Side-chain substitutions in a minibinder against a PemK/MazF family toxin

The surface covered by the binder combines strands and loops, with aromatic and small nonpolar side chains lying among positively charged ones. It belongs to a type II toxin-antitoxin system PemK/MazF family toxin from Chromatiaceae, and the binder is a helical protein of 63 residues. All structures and effects on binding described here come from a predictive model, and none from experiment.

Target sequence: MFTGRPLPPLPPVVTEANWAAGFVHNCRQSLLLFGSNRSIPVPRRPVVEVRADGVRIVVLPCTSKTQSINLEFFELTPERIHWTRADAPRSYAFYRYETVPANALIGKKIGTMTHPARIDLMNWLKERY

Starting binder: SAANKAYLALVRKNAIETLEEHGMSPKDAKATVDALLEKYSGAPSVNQRVDKVLKEVDQIISQ

Co-folded model of the target and the binder:
């Protein structure tokens, strides 16, 4: 799906960190490459926050489409995340990070990853870079 | 710097909300997070400060 684009290196702030910040927010879709080719546009998409890199935030965009293989996506299972809403859809974080300004994040956080999952996410992410 | 201040404000907001979601009163959640931010104000970097604050928040909610 996105394999044709070069994979940029992880920012040093990510490689130096032991775990992700692990908050999830809705993000303005217009500032994200993931999902930008939809025929029917969506205004916002959930993202997992990994780390700040200066004035920008390193994020992983999420999809609710079921992913059967864990090569490109990290599943946000109930053991991995506490959603603020009980009706939260199944979500998968994409390994290709993006950077967004903080004001791209809309409203209150919608989920908080557990500490083990923040560690697992970071190890999983680093293995792909 | 202004960028670090903005990021810390975001972390503070999210950490307070996390403690409230796990049963802490708004007053106690604010006091707890502000104390943790102060405790680690001498960290070598914003990332390290954030890591230590969030680790303790997770310890609190994981009792």
């Amino acid at each position: 799906m996105f394999t044709g684009r070069p994979l940029p290196p992880l920012p040093p702030v990510v490689t130096e960190a032991n775990w992700a910040a692990g908050f999830v927010h809705n993000c303005r879709q217009s500032l994200l490459l993931f999902g930008s080719n939809r025929s029917i546009p969506v205004p916002r998409r959930p993202v997992v926050e990994v780390r700040a890199d200066g004035v920008r935030i390193v994020v992983l965009p999420c999809t609710s489409k079921t992913q059967s293989i864990n090569l490109e996506f990290f599943e946000l299972t109930p053991e991995r995340i506490h959603w603020t809403r009980a009706d939260a859809p199944r979500s998968y974080a994409f390994y290709r990070y993006e950077t967004v300004p903080a004001n791209a994040l809309i409203g209150k956080k919608i989920g908080t990853m557990t500490h083990p999952a923040r560690i697992d996410l970071m190890n999983w992410l680093k293995e792909r870079y | 710097s202004a960028a670090n201040k903005a990021y810390l404000a975001l972390v503070r907001k999210n950490a307070i909300e996390t403690l409230e979601e796990h049963g802490m009163s708004p007053k106690d959640a604010k006091a707890t997070v502000d104390a943790l931010l102060e405790k680690y104000s001498g960290a070598p970097s914003v990332n390290q400060r954030v890591d230590k604050v969030l680790k303790e928040v997770d310890q609190i909610i994981s009792q």

At the start, the binder's first helix meets target Phe23, Ala52, Val55, Lys108 and Lys109, while its third meets Trp19, Phe23 and Arg51. Each variant is compared with the parent sequence, the best design up to that point. Substitutions always refer to the binder.

In L10M+E17W+D51E, the original Leu10 grazes target His25, Glu49, Ile57 and Leu105, Glu17 rests against Lys108, and Asp51 touches Trp19 and forms a salt bridge with Arg51. Once these substitutions are made, the binder is predicted to bind much more loosely. The model cannot place it reliably, and the effects of the three changes cannot be separated.

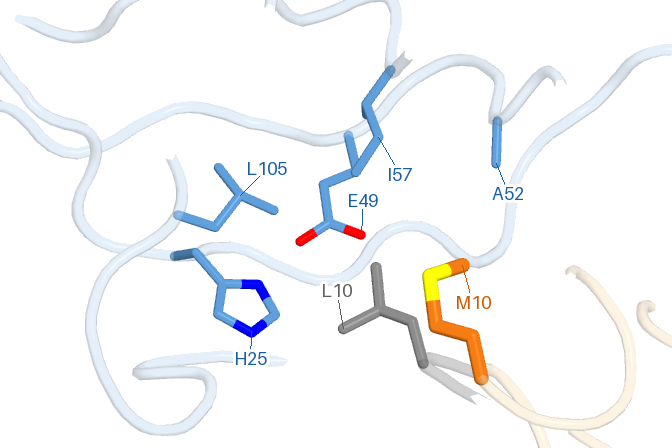
L10M near target His25, Glu49, Ile57 and Leu105, with the old side chain gray, the new one orange and target residues blue. Throughout, dashed lines are the polar contacts of just the one model drawn; a bond that most other predictions lack is treated as absent in the text.

A3N+A15T+E21D alters the first helix, where Ala3 touches target Val55, Ala15 has no consistent partner and Glu21 forms a salt bridge with Lys109. Per the model, the combination probably lowers affinity sharply. No dependable complex emerges. Aspartate keeps the charge but may be too short for the bridge, although the other changes could also be responsible.

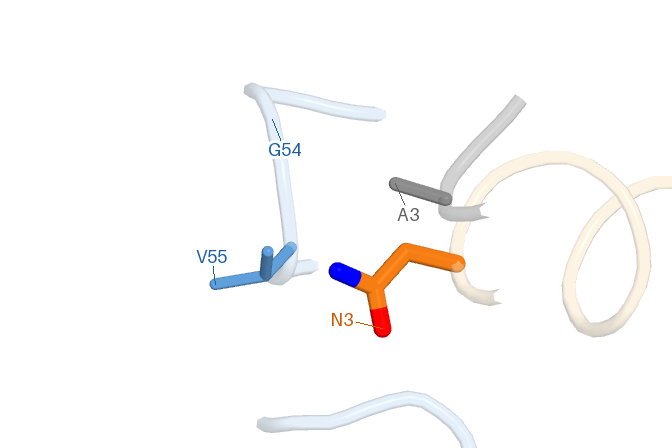
A3N beside target Gly54 and Val55.

N14Q lengthens a first-helix side chain that lies against target Phe23 and Lys109. Introducing it greatly lowers predicted affinity and leaves the binder's position uncertain. Since the amide group is retained, the site appears sensitive to side-chain length and shape.

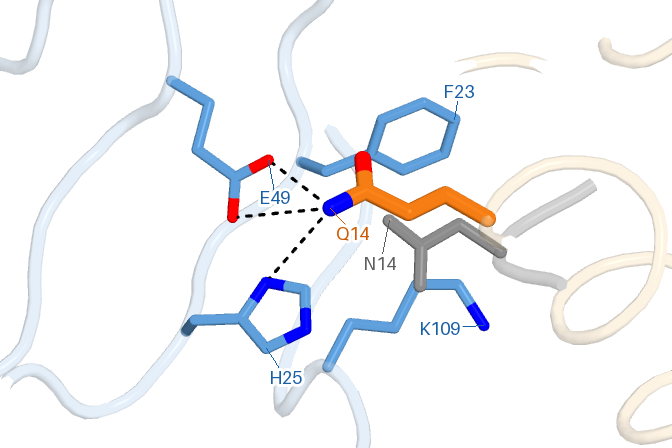
N14Q among target Phe23, His25, Glu49 and Lys109.

A3E+K13M+E17L replaces Ala3 beside target Val55, Lys13, which brushes His25 and the Gly107 to Lys109 stretch, and Glu17 beside Lys108. For this variant, we would expect weaker binding than the parent's. Its placement is unresolved. Removing an acid from beside the target's lysines is one possible cost.

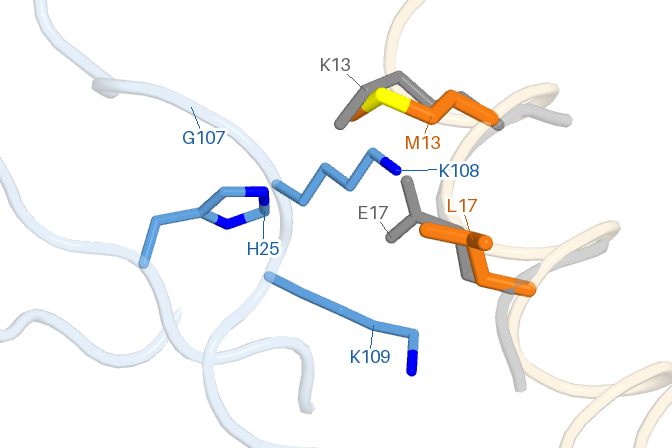
E17L and K13M near target His25, Gly107, Lys108 and Lys109.

L54F enlarges a third-helix residue that contacts target Phe23. With this substitution, predicted binding weakens, and no reliable arrangement is found. A rigid aromatic ring may fit less readily than leucine against the target's own ring.

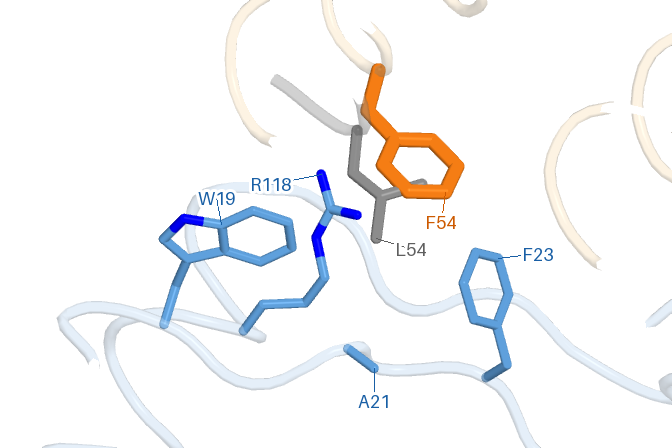
L54F with target Trp19, Ala21, Phe23 and Arg118.

A3K+Y7V+E17Y changes the binder residues touching target Val55, Ala52 and Lys108, respectively. The variant probably binds much worse, according to the model, which settles on no clear complex. Loss of the large ring at position 7 or the charge at position 17 could each contribute.

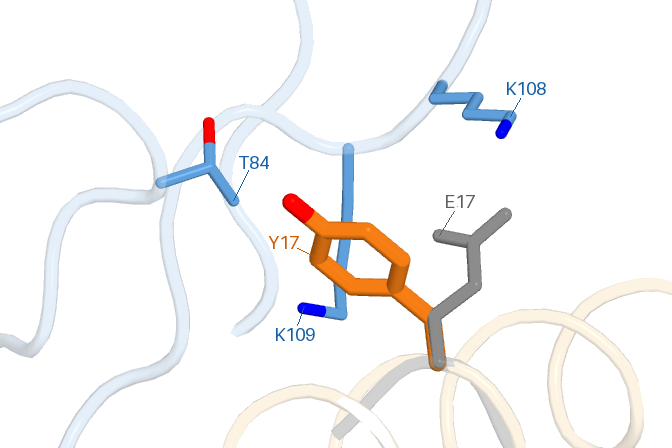
E17Y, overlaid on the parent's pose, near target Thr84, Lys108 and Lys109.

D58G removes a third-helix side chain that only skims target His115. Once it is made, the binder is expected to hold the target more loosely. Its position becomes uncertain. So light a contact hardly explains the result, but glycine's flexibility may destabilize the helix.

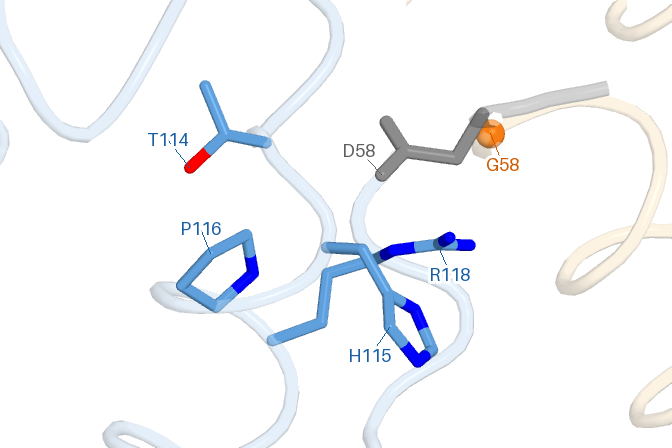
D58G near target Thr114, His115, Pro116 and Arg118.

Y7L exchanges the first-helix ring that lies against target Ala52 for a smaller aliphatic group. Per the model, it probably lowers affinity, and the complex is poorly defined. Nonpolar character alone seems insufficient here, perhaps because leucine covers less surface than tyrosine.

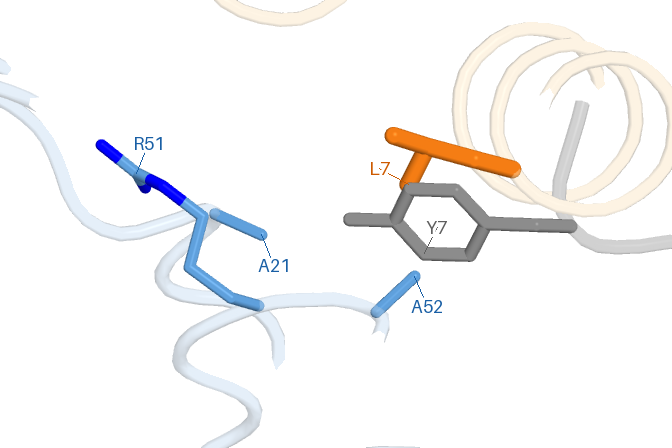
Y7L near target Ala21, Arg51 and Ala52.

N14T puts a shorter, branched side chain in place of the asparagine beside target Phe23 and Lys109. Introducing it markedly lowers predicted affinity, with no trustworthy placement. Both a longer and a shorter polar residue thus fare poorly, suggesting that asparagine's particular geometry matters.

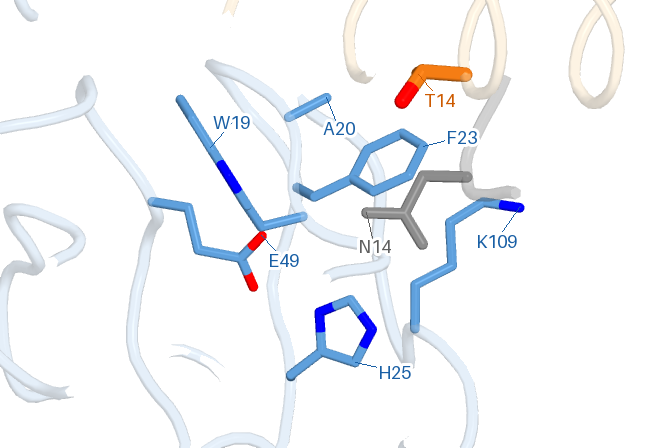
N14T with target Phe23, His25, Glu49 and Lys109.

K13Y+E21G+H22N replaces Lys13, in light contact around target Lys108, Glu21, which pairs with Lys109, and His22, which has no regular partner. We would expect binding far weaker than the parent's. The model gives no firm complex. Glycine cannot form the salt bridge and may loosen the helix, though its effect is not isolated.

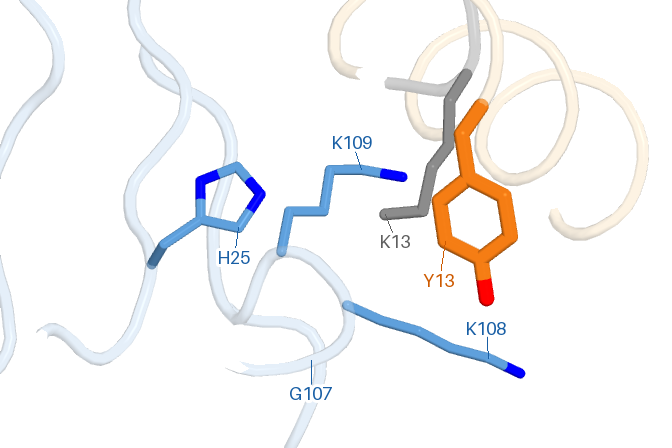
K13Y near target His25, Gly107, Lys108 and Lys109.

L10F+A35G+S45N changes Leu10, which grazes target His25, Glu49, Ile57 and Leu105, along with Ala35 in the second helix and Ser45 in a loop, neither in regular contact. With these substitutions, predicted binding improves greatly, and the variant becomes the parent sequence. Phe10 sits against target Phe23, Glu49 and Ile57, while Gly35 and Asn45 remain off the interface. Binder Thr18 also gains contact with Thr112, and Glu21 touches and hydrogen bonds to Thr84. The ring plausibly fills space over the target's strands that leucine leaves open, but the gain belongs to all three changes together.

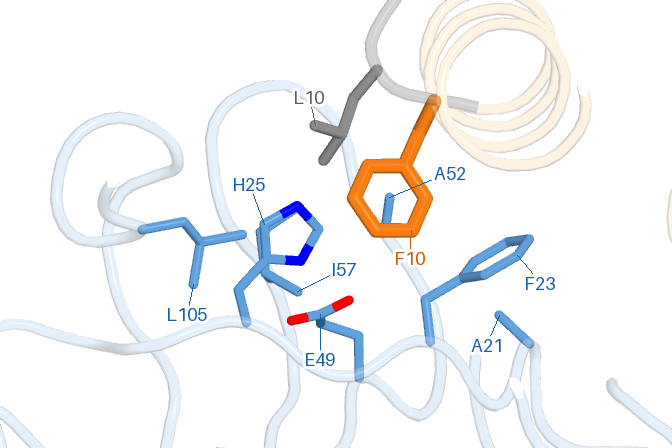
L10F among target Phe23, His25, Glu49, Ala52, Ile57 and Leu105.

E21L+L54W+D58E acts on this new parent. There, Glu21 engages target Thr84 and Lys109, Leu54 contacts Ala21, Phe23 and Arg118, and Asp58 lies against Thr114 and His115, hydrogen bonding to the latter's backbone. The variant probably binds far worse in the model and has no settled position. Leucine cannot make Glu21's polar bonds, and tryptophan may crowd position 54, as suspected for phenylalanine.

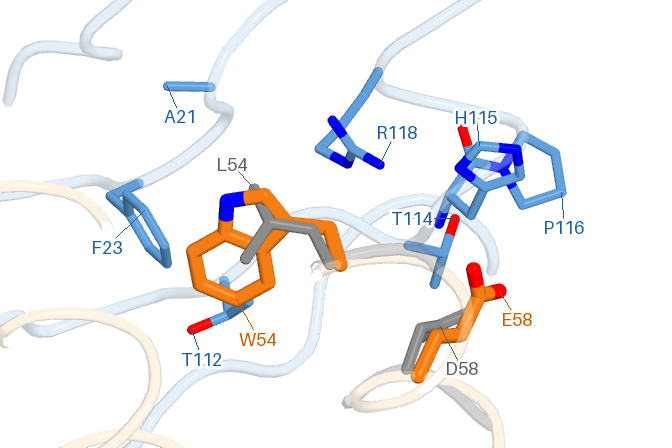
D58E and L54W, overlaid on the parent's pose, near target Phe23, Thr114, His115 and Arg118.

N47D adds a negative charge to a third-helix residue that touches target Ala17 and hydrogen bonds to Arg51 and the Glu16 backbone. Once it is made, the binder is predicted to bind about as before, and the parent is retained. Asp47 keeps the Ala17 contact and forms a salt bridge with Arg51, but loses the backbone bond. The gain and loss may offset each other.

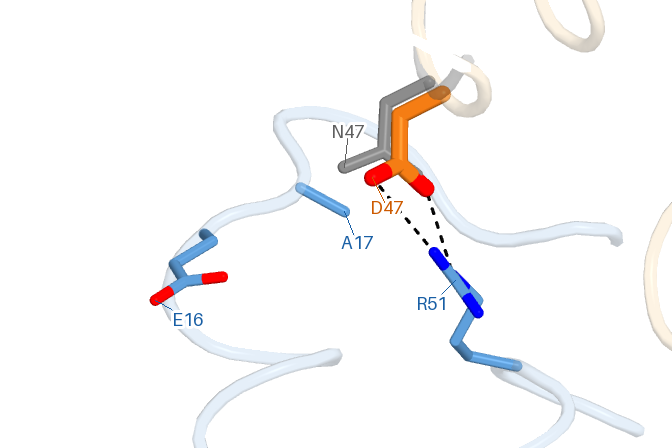
N47D with target Glu16, Ala17 and Arg51.

K52Q neutralizes a third-helix lysine with no consistent target contact. Per the model, it probably boosts affinity, and it is carried into the parent sequence. Gln52 only brushes target Trp19, which explains little. Less positive charge near a basic surface may help, as may a polar side chain that suits the helix.

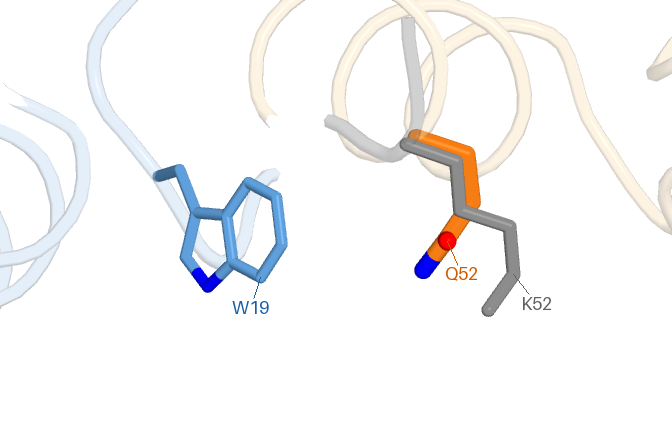
K52Q beside target Trp19.

F10Q+N14Q+L54F alters three residues that all touch target Phe23. Phe10 also meets Glu49, Ala52 and Ile57, Asn14 meets Lys109 and hydrogen bonds to His25, and Leu54 meets Ala21 and Arg118. Introducing the set greatly lowers predicted affinity, leaving no reliable complex. N14Q and L54F were each unfavorable alone, so the loss cannot be assigned specifically to removing the Phe10 ring.

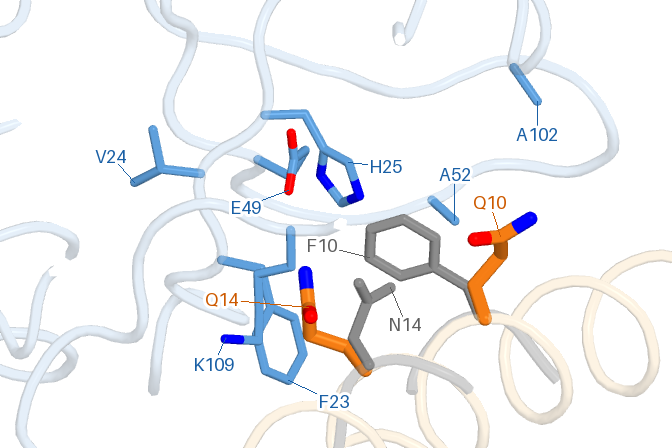
F10Q and N14Q, overlaid on the parent's pose, near target Phe23, His25, Glu49 and Lys109.

N47D is next made in the parent carrying Gln52, where Asn47 touches target Ala17 and hydrogen bonds to Arg51. For this variant, we would expect binding much weaker than the parent's. Asp47 again contacts Ala17 and bridges to Arg51, so its contacts do not account for the drop. The effect may depend on the surrounding sequence, and in neither background does the salt bridge bring a predicted gain.

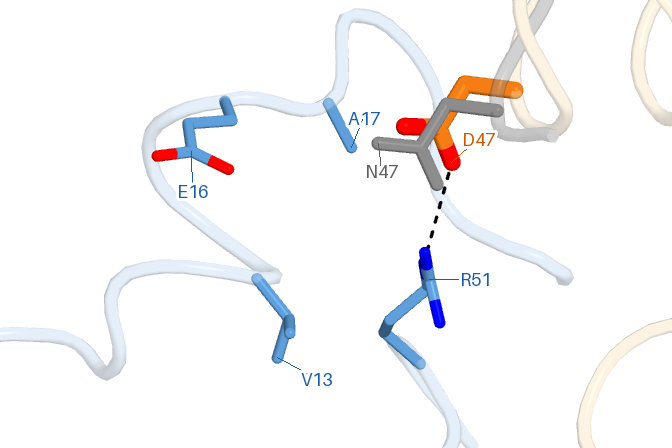
N47D with target Val13, Glu16, Ala17 and Arg51.

Q52L makes the residue that brushes target Trp19 nonpolar. With it, predicted binding weakens sharply. Leu52 has no lasting target contact. Binder Asp51 gains a salt bridge with Arg51, but the first helix loses the Ala6 contact with Gly54, the Asn14 bond to His25 and the Glu17 contact with Lys108. These distant changes suggest a shift of the whole binder, and show that removing charge at position 52 is not enough in the model.

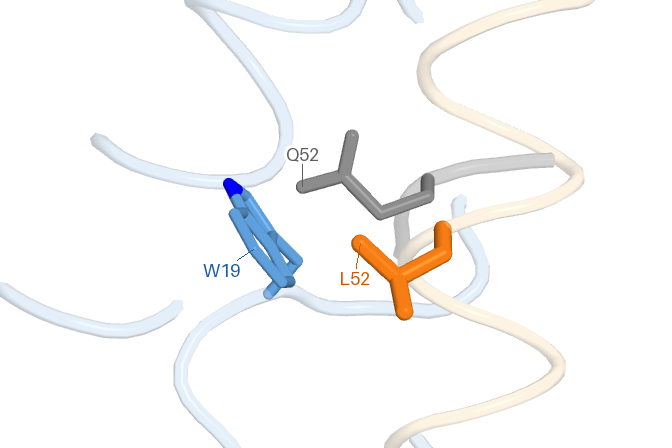
Q52L beside target Trp19.

A6Q+E17D+E21M replaces Ala6, which rests on target Gly54, Glu17, which touches Lys108 and hydrogen bonds to the Lys109 backbone, and Glu21, the partner of Thr84 and Lys109. This variant probably binds much worse, according to the model, and cannot be placed with certainty. Crowding at Gly54, a shorter acid and a lost salt bridge are all plausible causes.

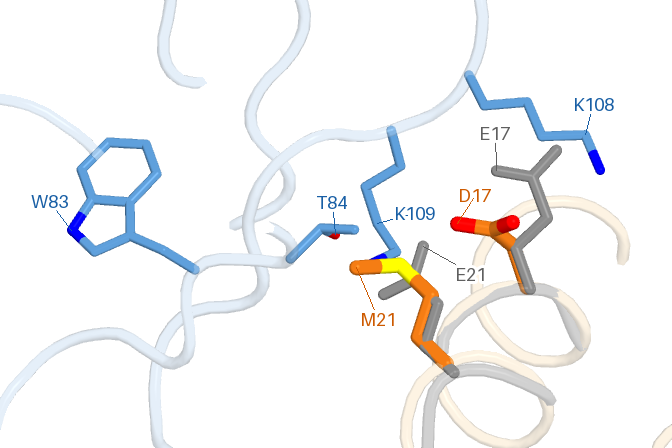
E21M and E17D, overlaid on the parent's pose, near target Thr84, Lys108 and Lys109.

N14Y+A15P+I61Y changes Asn14, which engages target Phe23, His25 and Lys109, Ala15, which skims Phe23, and Ile61, which contacts His82. Once these substitutions are made, the binder is predicted to bind far more loosely, with no well-defined complex. Tyrosine may be too large for position 14 and proline tends to break helices, but no change is isolated.

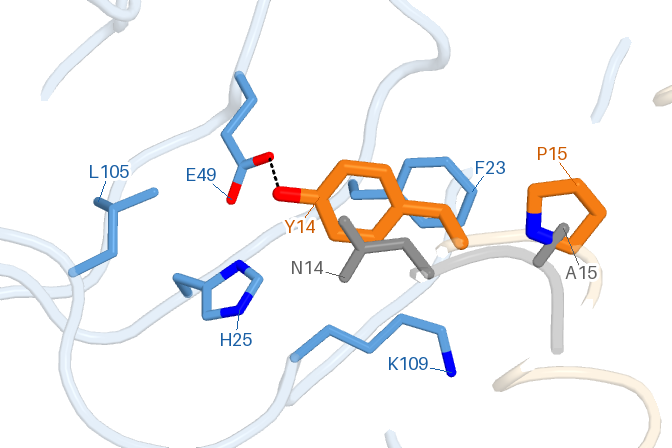
N14Y and A15P near target Phe23, His25, Glu49 and Lys109.

The best design overall carries L10F+A35G+S45N+K52Q. Its predicted binding is much stronger than that of the starting binder, and its interface is modelled with confidence.

Final binder: SAANKAYLAFVRKNAIETLEEHGMSPKDAKATVDGLLEKYSGAPNVNQRVDQVLKEVDQIISQ

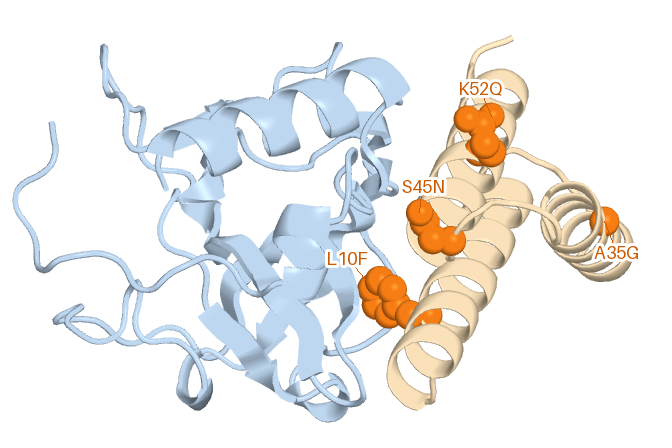
The final complex, with the target pale blue, the binder pale orange and side chains that differ from the start shown as orange spheres.

The predictions favor a binder that surrounds target Phe23 with an aromatic ring at position 10, asparagine at 14 and leucine at 54. Single substitutions support Asn14, Leu54 and the nearby Tyr7, which lies over target Arg51 and Ala52, whereas the evidence for Phe10 comes from combined changes. Along the first helix, the favored design places a small Ala6 against target Gly54, and Glu17, Thr18 and Glu21 against the polar group of Thr84, Lys108, Lys109 and Thr112. Every variant altering either glutamate is predicted to bind worse, though each also carries other changes.

On the third helix, the predictions favor neutral amides at position 47, facing target Arg51, and at position 52, near Trp19. Binder Asp51 covers Trp19, Lys55 and Asp58 meet His115, and Ile61 reaches His82. They argue against resizing Asn14, replacing Tyr7 with a smaller aliphatic residue, and placing an aromatic ring at 54, leucine at 52 or glycine at 58. An added salt bridge to target Arg51 is not in itself a reason to expect tighter binding.